Reading a protein interface around a loop tryptophan

A tryptophan sits in a loop of this target, offering a broad aromatic surface beside a histidine, several apolar side chains and a scattering of acids. What should a small helical protein place against such a mixture? The target is the Activator of Hsp90 ATPase homologue 1/2-like C-terminal domain-containing protein from Micrococcaceae, possibly shown here as just one domain. The binder is a minibinder of 87 residues. Every structure and every outcome below is computed, not measured, and only experiments could confirm them.

Target sequence: MEMQTLVIDREFAASREALWEAFTQPARLAGWYGPAGWSVVPGSVEIDLRVGGRQRLEMHSPEHPGQTVPVDAVFSVVRAPEALVNHDGPHDMTLGLIIELSLELAEAPGGARLTLNQGPLPSEVVPSARAAWESALGKLERLLAAG

Starting binder sequence: MDLVEELLEIIEDFDENPESWSKEDKYDFIEWLGKNEDELVEKIKGLSKEKRDEFLKIFREFLDKHPKKLGLLFWEMVHFEDEIEEN

Co-folded model of the target and the binder:
Amino acid sequence: MEMQTLVIDREFAASREALWEAFTQPARLAGWYGPAGWSVVPGSVEIDLRVGGRQRLEMHSPEHPGQTVPVDAVFSVVRAPEALVNHDGPHDMTLGLIIELSLELAEAPGGARLTLNQGPLPSEVVPSARAAWESALGKLERLLAAG
Amino acid sequence: MDLVEELLEIIEDFDENPESWSKEDKYDFIEWLGKNEDELVEKIKGLSKEKRDEFLKIFREFLDKHPKKLGLLFWEMVHFEDEIEEN
């Protein structure tokens, strides 16, 4: 199985600080996180925002009633408002992988630039993971525009 | 064998005995699904709405039983489901 790291670069018409809060404040994260058709279970987000702290949440979908899918990761870098890294796994949902999610936020003309890295992932999963993140980041963009 | 029939047989095999599937088996299925995704989506979208809805019902029921045992395959299959539902 060939492994890859997903990379997304995206600009937002919002400050680094607004993006940082969207990724780190439970109430904000709950408003946009998850692929199309999936949303955060109300009240499920727990964030202990420090190195060694955990990010926990559950997602649900009306197309899959009665099921929730957990996210449970540990932060390894917390450098507000510019860098956030967590690691998910190893566990059953990652098929035994330790998957790193790395976010870098930089100032850019008109707002901020997000660079997102996620991996290692099986090469065949990368296109679907990209689609999921682009969908979620679209929700984030709309949420930031509204407020 | 038709690819859609093959997919349904793989699902049935897993559903009957999920504990017999190794991590390697699940990675192999991820690879198979990725390689055949475009043809599968095209074939399933070419079905009548009734037949496509029947397929999706079977597919969703399967996903609802086994999310943790599926792992990354779960999210790959959710993505596949979304591709079928796109206009």

The tryptophan is the target's Trp38. In the starting model, the binder's Phe74 and Trp75, on helix 4, pack against it. Helix 2 brings Tyr27 to the target's Met1, Leu95 and Pro122, while helix 3 brings Asp64 to the target's His64. Between helices 3 and 4, a loop carries Lys68 to Pro70 and Met93. Each variant below is compared with the incumbent, the best design so far, which at first is the starting design.

Is the P67T + F74A variant predicted to bind the target more strongly? No, it appears to bind far more weakly. Pro67, in the loop before helix 4, packs on the target's Gln67; Phe74 covers Trp38 and Val69. The variant's placement is too uncertain to give new contacts. Alanine is much smaller than phenylalanine, so lost aromatic cover is a plausible reason, though the two changes are not separated. The incumbent stays.

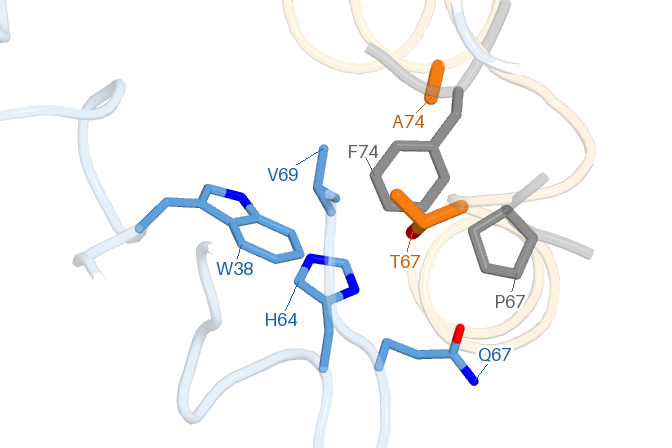
Close-up of P67T + F74A, with old side chains gray, new ones orange, and the target's Trp38, His64, Gln67 and Val69 blue. These views use one predicted model apiece and draw its polar contacts as dashes; the discussion ignores those that don't recur across predictions.

Would the binder be expected to bind better or worse after K26F + D64L + K68H? Much worse, apparently. In the incumbent, Lys26 on helix 2 packs on the target's Leu95, Asp64 hydrogen-bonds to His64 and packs beside Gln67, and Lys68 lies against Pro70 and Met93. No trustworthy pose shows what replaces these contacts. Leucine's side chain cannot hydrogen-bond, which may hurt at position 64, but the three changes arrive together. The starting design remains the incumbent.

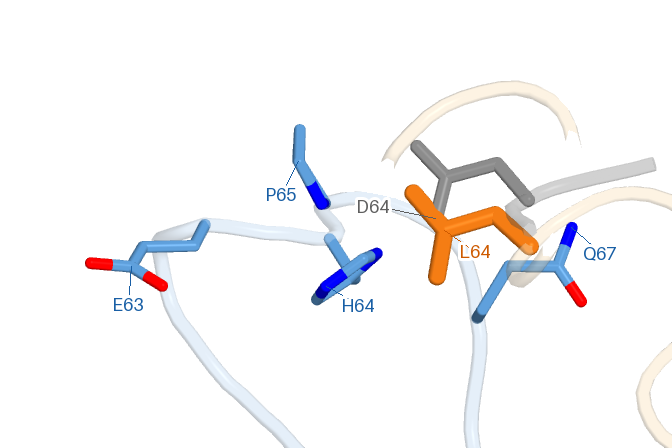
Close-up of D64L, the variant laid onto the earlier design's pose, with the target's Glu63, His64, Pro65 and Gln67.

Quick sanity check on E31Y + P67K: predicted gain, loss, or wash? Loss, a clear one. Glu31, on helix 2, packs on the target's Glu124 despite their like charges. Tyr31 keeps that packing without the negative charge. Lys67 reaches further than proline did: its side chain hydrogen-bonds to the backbone of Gln67 and Thr68 and packs on Gln67, Val69 and Met93. These contacts look richer, so they do not explain the result. The variant is set aside.

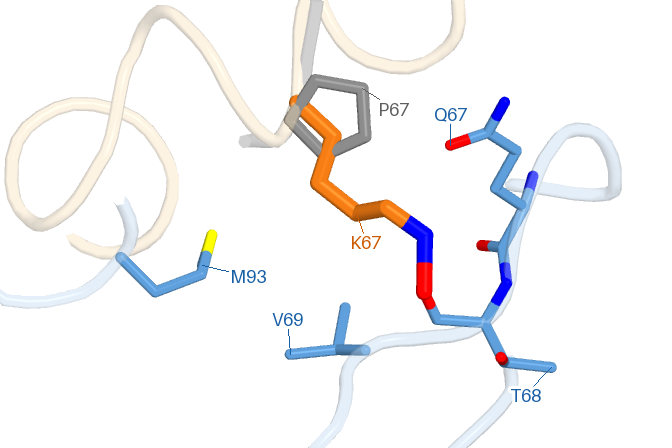
Close-up of P67K with the target's Gln67, Thr68, Val69 and Met93.

I need a binder predicted to be at least as good as the incumbent. Does the Y27T + H79T variant clear that bar? No, it falls far short. Tyr27 packs on the target's Met1, Leu95 and Pro122, and its side chain hydrogen-bonds to Leu95's backbone. His79, on helix 4, packs on Ser128. The new pose is unreliable at both positions. Threonine is smaller than tyrosine and has no ring, so it probably fills the Tyr27 site poorly; His79's share is unknown. Nothing is carried forward.

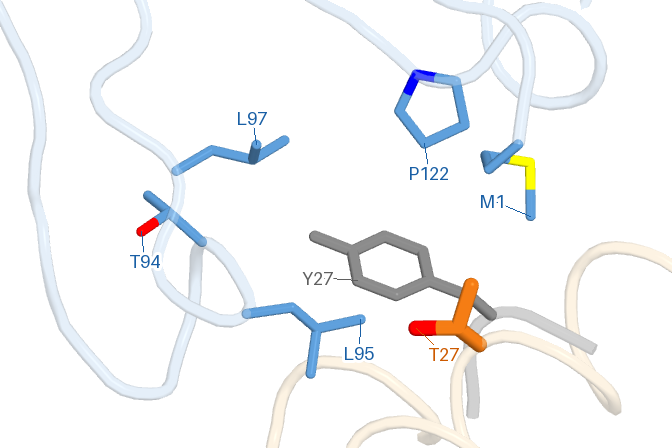
Close-up of Y27T, the variant laid onto the earlier design's pose, with the target's Met1, Thr94, Leu95, Leu97 and Pro122.

Is the interaction with the target likely to be reinforced by K23F + Y27I? No, the prediction is that it is badly undermined. On helix 2, Phe23 keeps Lys23's packing on the target's Leu95 and adds Leu97. Ile27, however, retains only Met1, losing Leu95, Pro122 and tyrosine's hydrogen bond to the backbone. The loss of a large side chain that can also hydrogen-bond is a likely reason, with the caveat that both positions change. The starting design still leads.

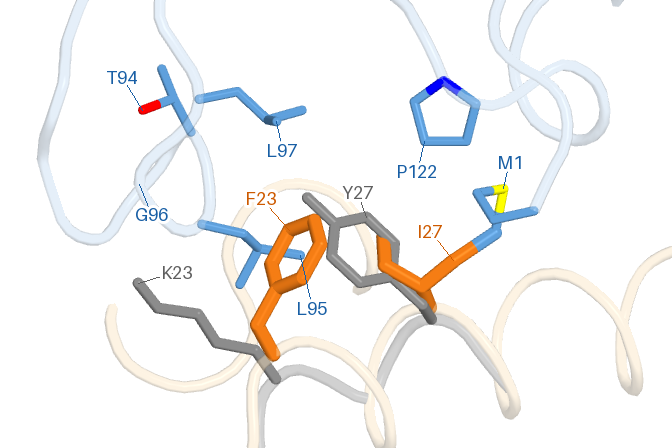
Close-up of K23F + Y27I with the target's Met1, Thr94, Leu95, Gly96, Leu97 and Pro122.

Is the K68R + W75I variant predicted to bind the target more strongly? Yes, it appears to bind more strongly. Lys68 had packed on the target's Pro70 and Met93. Arg68 keeps Pro70, forms a salt bridge with Glu58, and hydrogen-bonds to Thr68, while its own backbone bonds to Gln67. On helix 4, Ile75 gives up Trp75's contacts with Pro35, Trp38, Met59 and Val69 and packs on Met93 instead. The new opposite-charge pairing may help, but the gain belongs to the pair. Both changes are kept, making this variant the new incumbent.

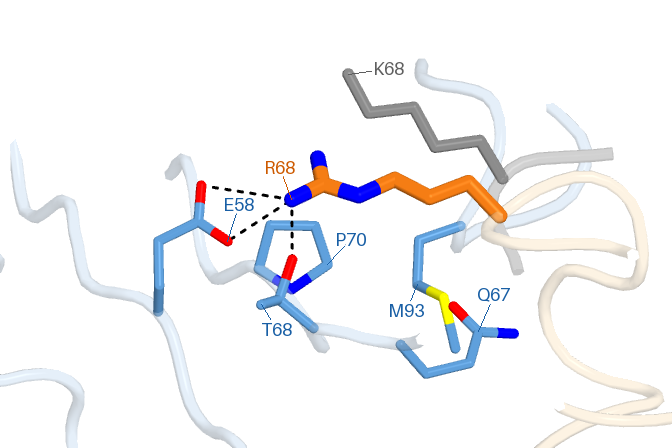
Close-up of K68R with the target's Glu58, Gln67, Thr68, Pro70 and Met93.

Would the binder be expected to bind better or worse after Y27F + D64N? Much worse, apparently. Before the change, Tyr27 holds the Met1, Leu95 and Pro122 patch, and Asp64 hydrogen-bonds to the target's His64. Afterwards neither new residue keeps a steady contact, and Arg68 loses its links to Glu58, Gln67 and Thr68. Phenylalanine lacks tyrosine's hydroxyl and asparagine lacks aspartate's charge; either loss could contribute. The incumbent is unchanged.

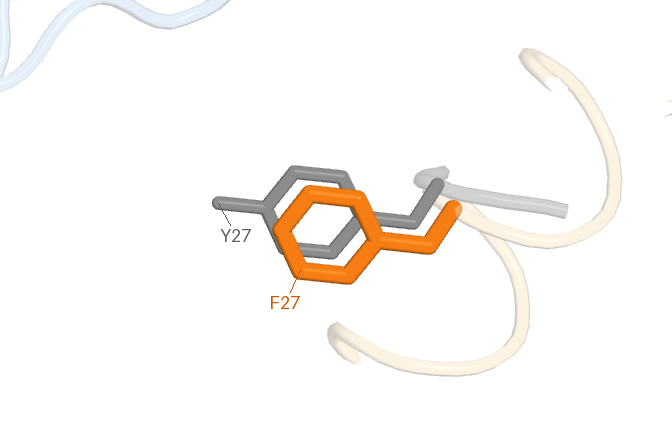
Close-up of Y27F, the old binder laid onto the new pose, with no target residue close enough to be drawn.

Quick sanity check on D64H + H79M: predicted gain, loss, or wash? Loss, and a large one. The binder's new His64 still packs on the target's His64 and adds Pro65, with a side-chain hydrogen bond to Glu63's backbone and a backbone one to Gln67. It no longer has aspartate's hydrogen bond to the target's His64, a possible reason for the drop. Met79 keeps Ser128 and adds Ala131 and Ala132, so extra apolar contact does not rescue the combination. Arg68 and Ile75 stay in the incumbent, and these changes do not join them.

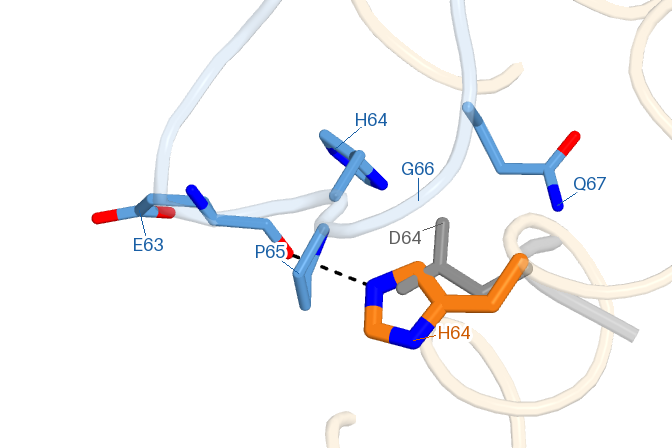
Close-up of D64H with the target's Glu63, His64, Pro65, Gly66 and Gln67.

I need a binder predicted to be at least as good as the incumbent. Does the D64E + H79W variant clear that bar? No, it falls far short. Glutamate keeps aspartate's negative charge but is longer, so the site beside the target's His64 may be sensitive to length as well as chemistry. Trp79 is much bulkier than the histidine that packs on Ser128. Neither idea can be checked against contacts, because the new pose is not dependable. The incumbent holds.

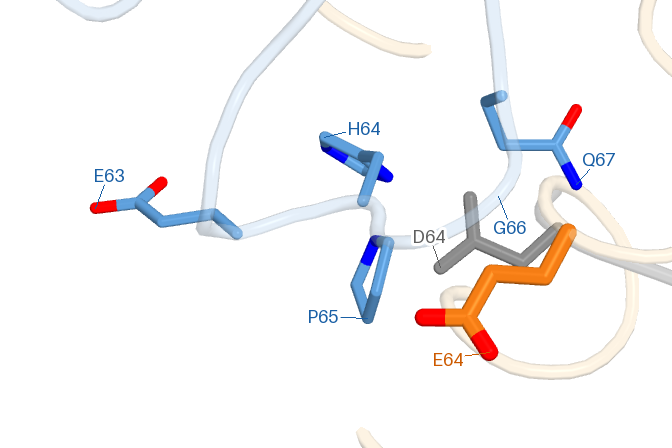
Close-up of D64E with the target's Glu63, His64, Pro65, Gly66 and Gln67.

Is the interaction with the target likely to be reinforced by Y27F + P67K + R68E? No, it is predicted to be severely undermined. Phe27 keeps Met1, Leu95 and Pro122 and adds Leu97, but loses the hydrogen bond to Leu95's backbone. Lys67 packs on Gln67 and Thr68 and bonds to Thr68's backbone. Glu68 gives up Arg68's whole network for a faint touch on Asp92. Putting a negative charge in this acidic neighbourhood is a likely problem, although three changes share the loss. None is adopted.

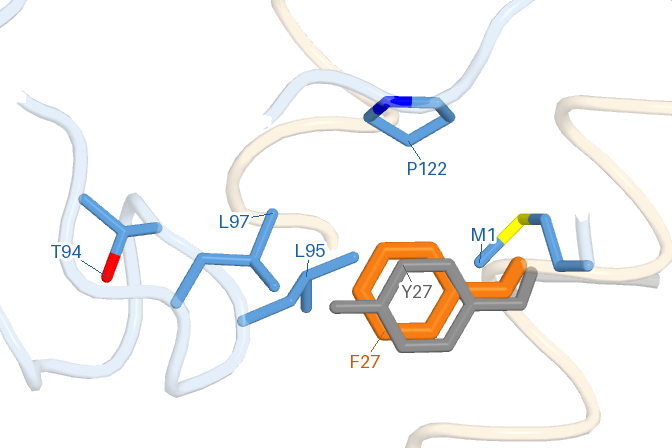
Close-up of Y27F with the target's Met1, Thr94, Leu95, Leu97 and Pro122.

Is the P67A + F74I + E81D variant predicted to bind the target more strongly? No, it appears to bind far more weakly. Phe74 now spans the target's Trp38, Gln67, Val69 and Met93. Glu81, further along helix 4, hydrogen-bonds to His64 although Glu63 is close by. The replacements have no reliable placement. Isoleucine is apolar but not aromatic, so losing the ring may matter; shortening Glu81 could matter too. The incumbent carries on.

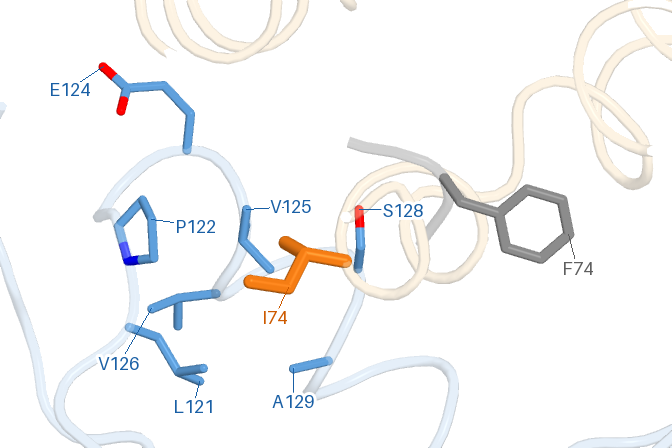
Close-up of F74I, the variant laid onto the earlier design's pose, with the target's Leu121, Pro122, Glu124, Val125, Val126, Ser128 and Ala129.

Would the binder be expected to bind better or worse after G71S + E85K? Much worse, apparently. Gly71, in the loop, only grazes the target; Ser71 packs on Met93 and Leu95 and hydrogen-bonds to Asp92's backbone. Lys85 removes a negative charge near Glu63 on helix 4 but finds no steady contact. Arg68 loses its backbone bond to Gln67, while the binder's Arg60 gains a salt bridge with Glu63. This mixed picture does not account for so large a drop. The variant is dropped.

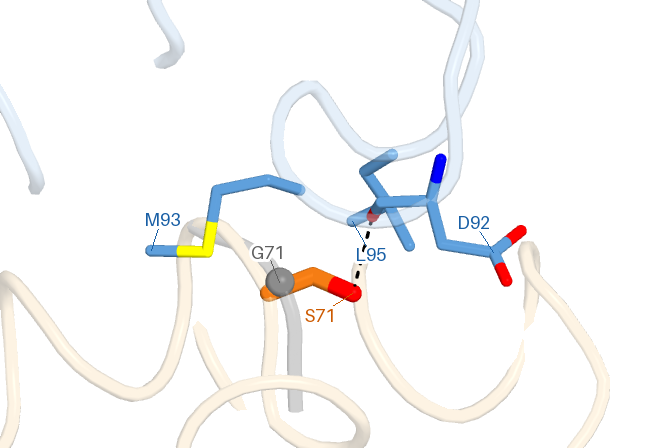
Close-up of G71S with the target's Asp92, Met93 and Leu95.

Quick sanity check on R68H + L72F: predicted gain, loss, or wash? Loss, again large. At the start of helix 4, Phe72 keeps Leu72's backbone pairing with Met93 and its packing on Thr94, Leu95 and Pro122, then adds Leu97, Ile99, Leu121 and Val125. His68 keeps only Pro70, without arginine's salt bridge to Glu58 or its hydrogen bonds. That lost polar network is a plausible cause, though a bulkier residue 72 might also be at fault. Arg68 and Leu72 stay.

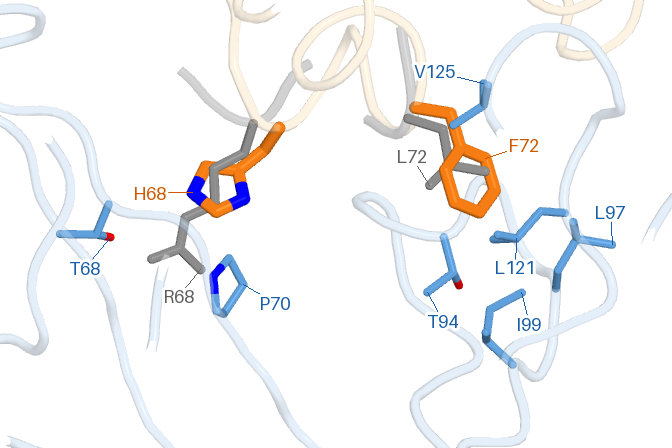
Close-up of R68H + L72F with the target's Thr68, Pro70, Thr94, Leu97, Ile99, Leu121 and Val125.

I need a binder predicted to be at least as good as the incumbent. Does the L63M + E76V variant clear that bar? Yes, and surpasses it. Met63, on helix 3, keeps Leu63's packing on the target's His64, and its backbone now bonds to Gln67. On helix 4, Glu76 only brushed Glu124 and Ser128; Val76 packs on Val125. An apolar side chain meeting another, with one less acid near Glu124, may help, but the improvement is shared. Both changes go forward in a new incumbent.

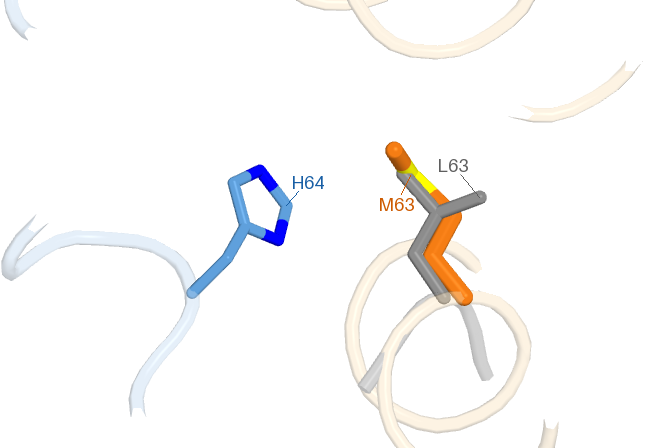
Close-up of L63M with the target's His64.

Is the interaction with the target likely to be reinforced by E37F + P67G + V78F? Yes, likely reinforced, according to the prediction. Val78, on helix 4, barely met Trp38; Phe78 packs on both Trp38 and Pro35. Phe37, at the end of helix 2, makes slight contact with Ser128 where Glu37 had none, and Gly67 reduces proline's packing on Gln67 to a touch. The larger aromatic surface at 78 is a reasonable explanation, but not an isolated one. All three changes are carried into the new incumbent.

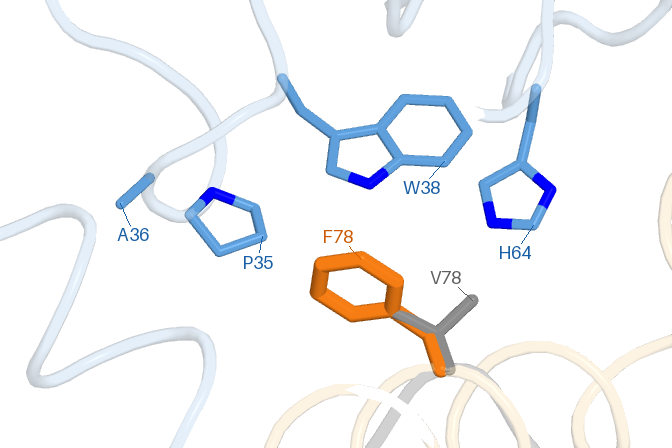
Close-up of V78F with the target's Pro35, Ala36, Trp38 and His64.

Is the F37L + L70E variant predicted to bind the target more strongly? No, it appears to bind far more weakly. Leu37 keeps the same slight touch on Ser128. In the loop, Leu70 had brushed the target's Leu95, while Glu70 has no steady contact. Phe74 and Ile75 also lose Met93, and Ile30 loses Val125. A charged side chain suits an apolar neighbour poorly, which may contribute, but the two changes are tested only together. The incumbent keeps Phe37 and Leu70.

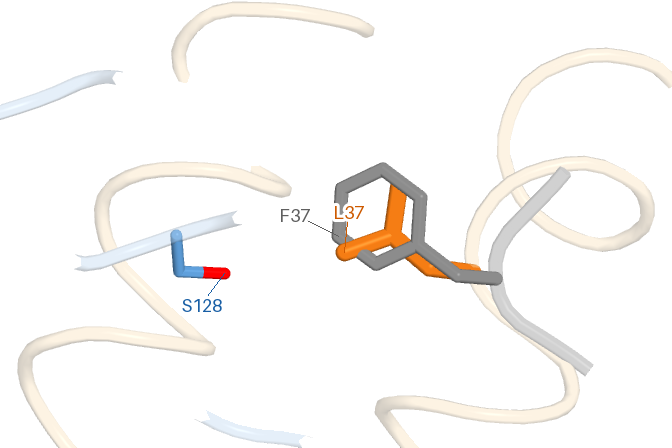
Close-up of F37L with the target's Ser128.

Would the binder be expected to bind better or worse after L73A + F74W? Neither, it should be similar. On helix 4, Ala73 gives up Leu73's faint touch on Leu95. Trp74 keeps Val69 but loses Trp38 and Met93, while Arg68 gains Met93 and Ile75 exchanges Met93 for Val125. Keeping an aromatic at 74 may soften the change, although compensation between the two positions is also possible. With no predicted advantage, the incumbent stays.

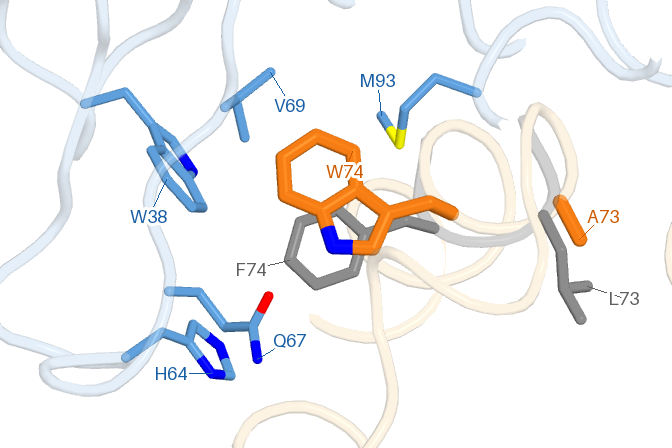
Close-up of L73A + F74W with the target's Trp38, His64, Gln67, Val69 and Met93.

The best design overall is therefore the one that brought in E37F + P67G + V78F, on top of K68R + W75I and L63M + E76V. It is predicted to bind far better than the starting design, with a confidently modelled interface.

Final binder sequence: MDLVEELLEIIEDFDENPESWSKEDKYDFIEWLGKNFDELVEKIKGLSKEKRDEFLKIFREFMDKHGRKLGLLFIVMFHFEDEIEEN

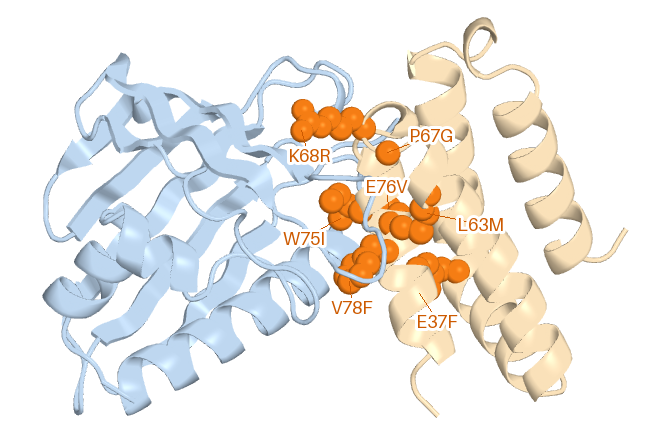
The whole final complex, with the target pale blue, the binder pale orange, and side chains that differ from the start shown as orange spheres.

What does this target want from a binder? The predictions favor tyrosine at 27, where a large ring covers Met1, Leu95 and Pro122 and the side chain bonds to Leu95's backbone. Threonine, isoleucine and phenylalanine all appear in losing variants. They favor aspartate at 64 beside the target's His64; leucine, asparagine, histidine and glutamate all accompany large losses. Each of these replacements came with other changes, so the pattern is suggestive, not proof.

At 68, arginine suits the acidic Glu58 and polar Thr68, whereas histidine and glutamate appear in much weaker variants. Around Trp38, favor aromatics at 74 and 78: phenylalanine serves at both, and tryptophan at 74 comes out level alongside L73A. Avoid alanine or isoleucine at 74. Apolar residues at 75 and 76 belong to improved combinations, with isoleucine meeting Met93 and Ser128, and valine meeting Val125. Methionine at 63 also fits beside the target's His64.

Keep histidine at 79, which contacts Ser128 and Ala131, and be wary of glutamate at 70. Position 67 needs little contact, since glycine belongs to the best design. Above all, do not judge a change by added contacts alone: several variants gain them and are still predicted to bind worse.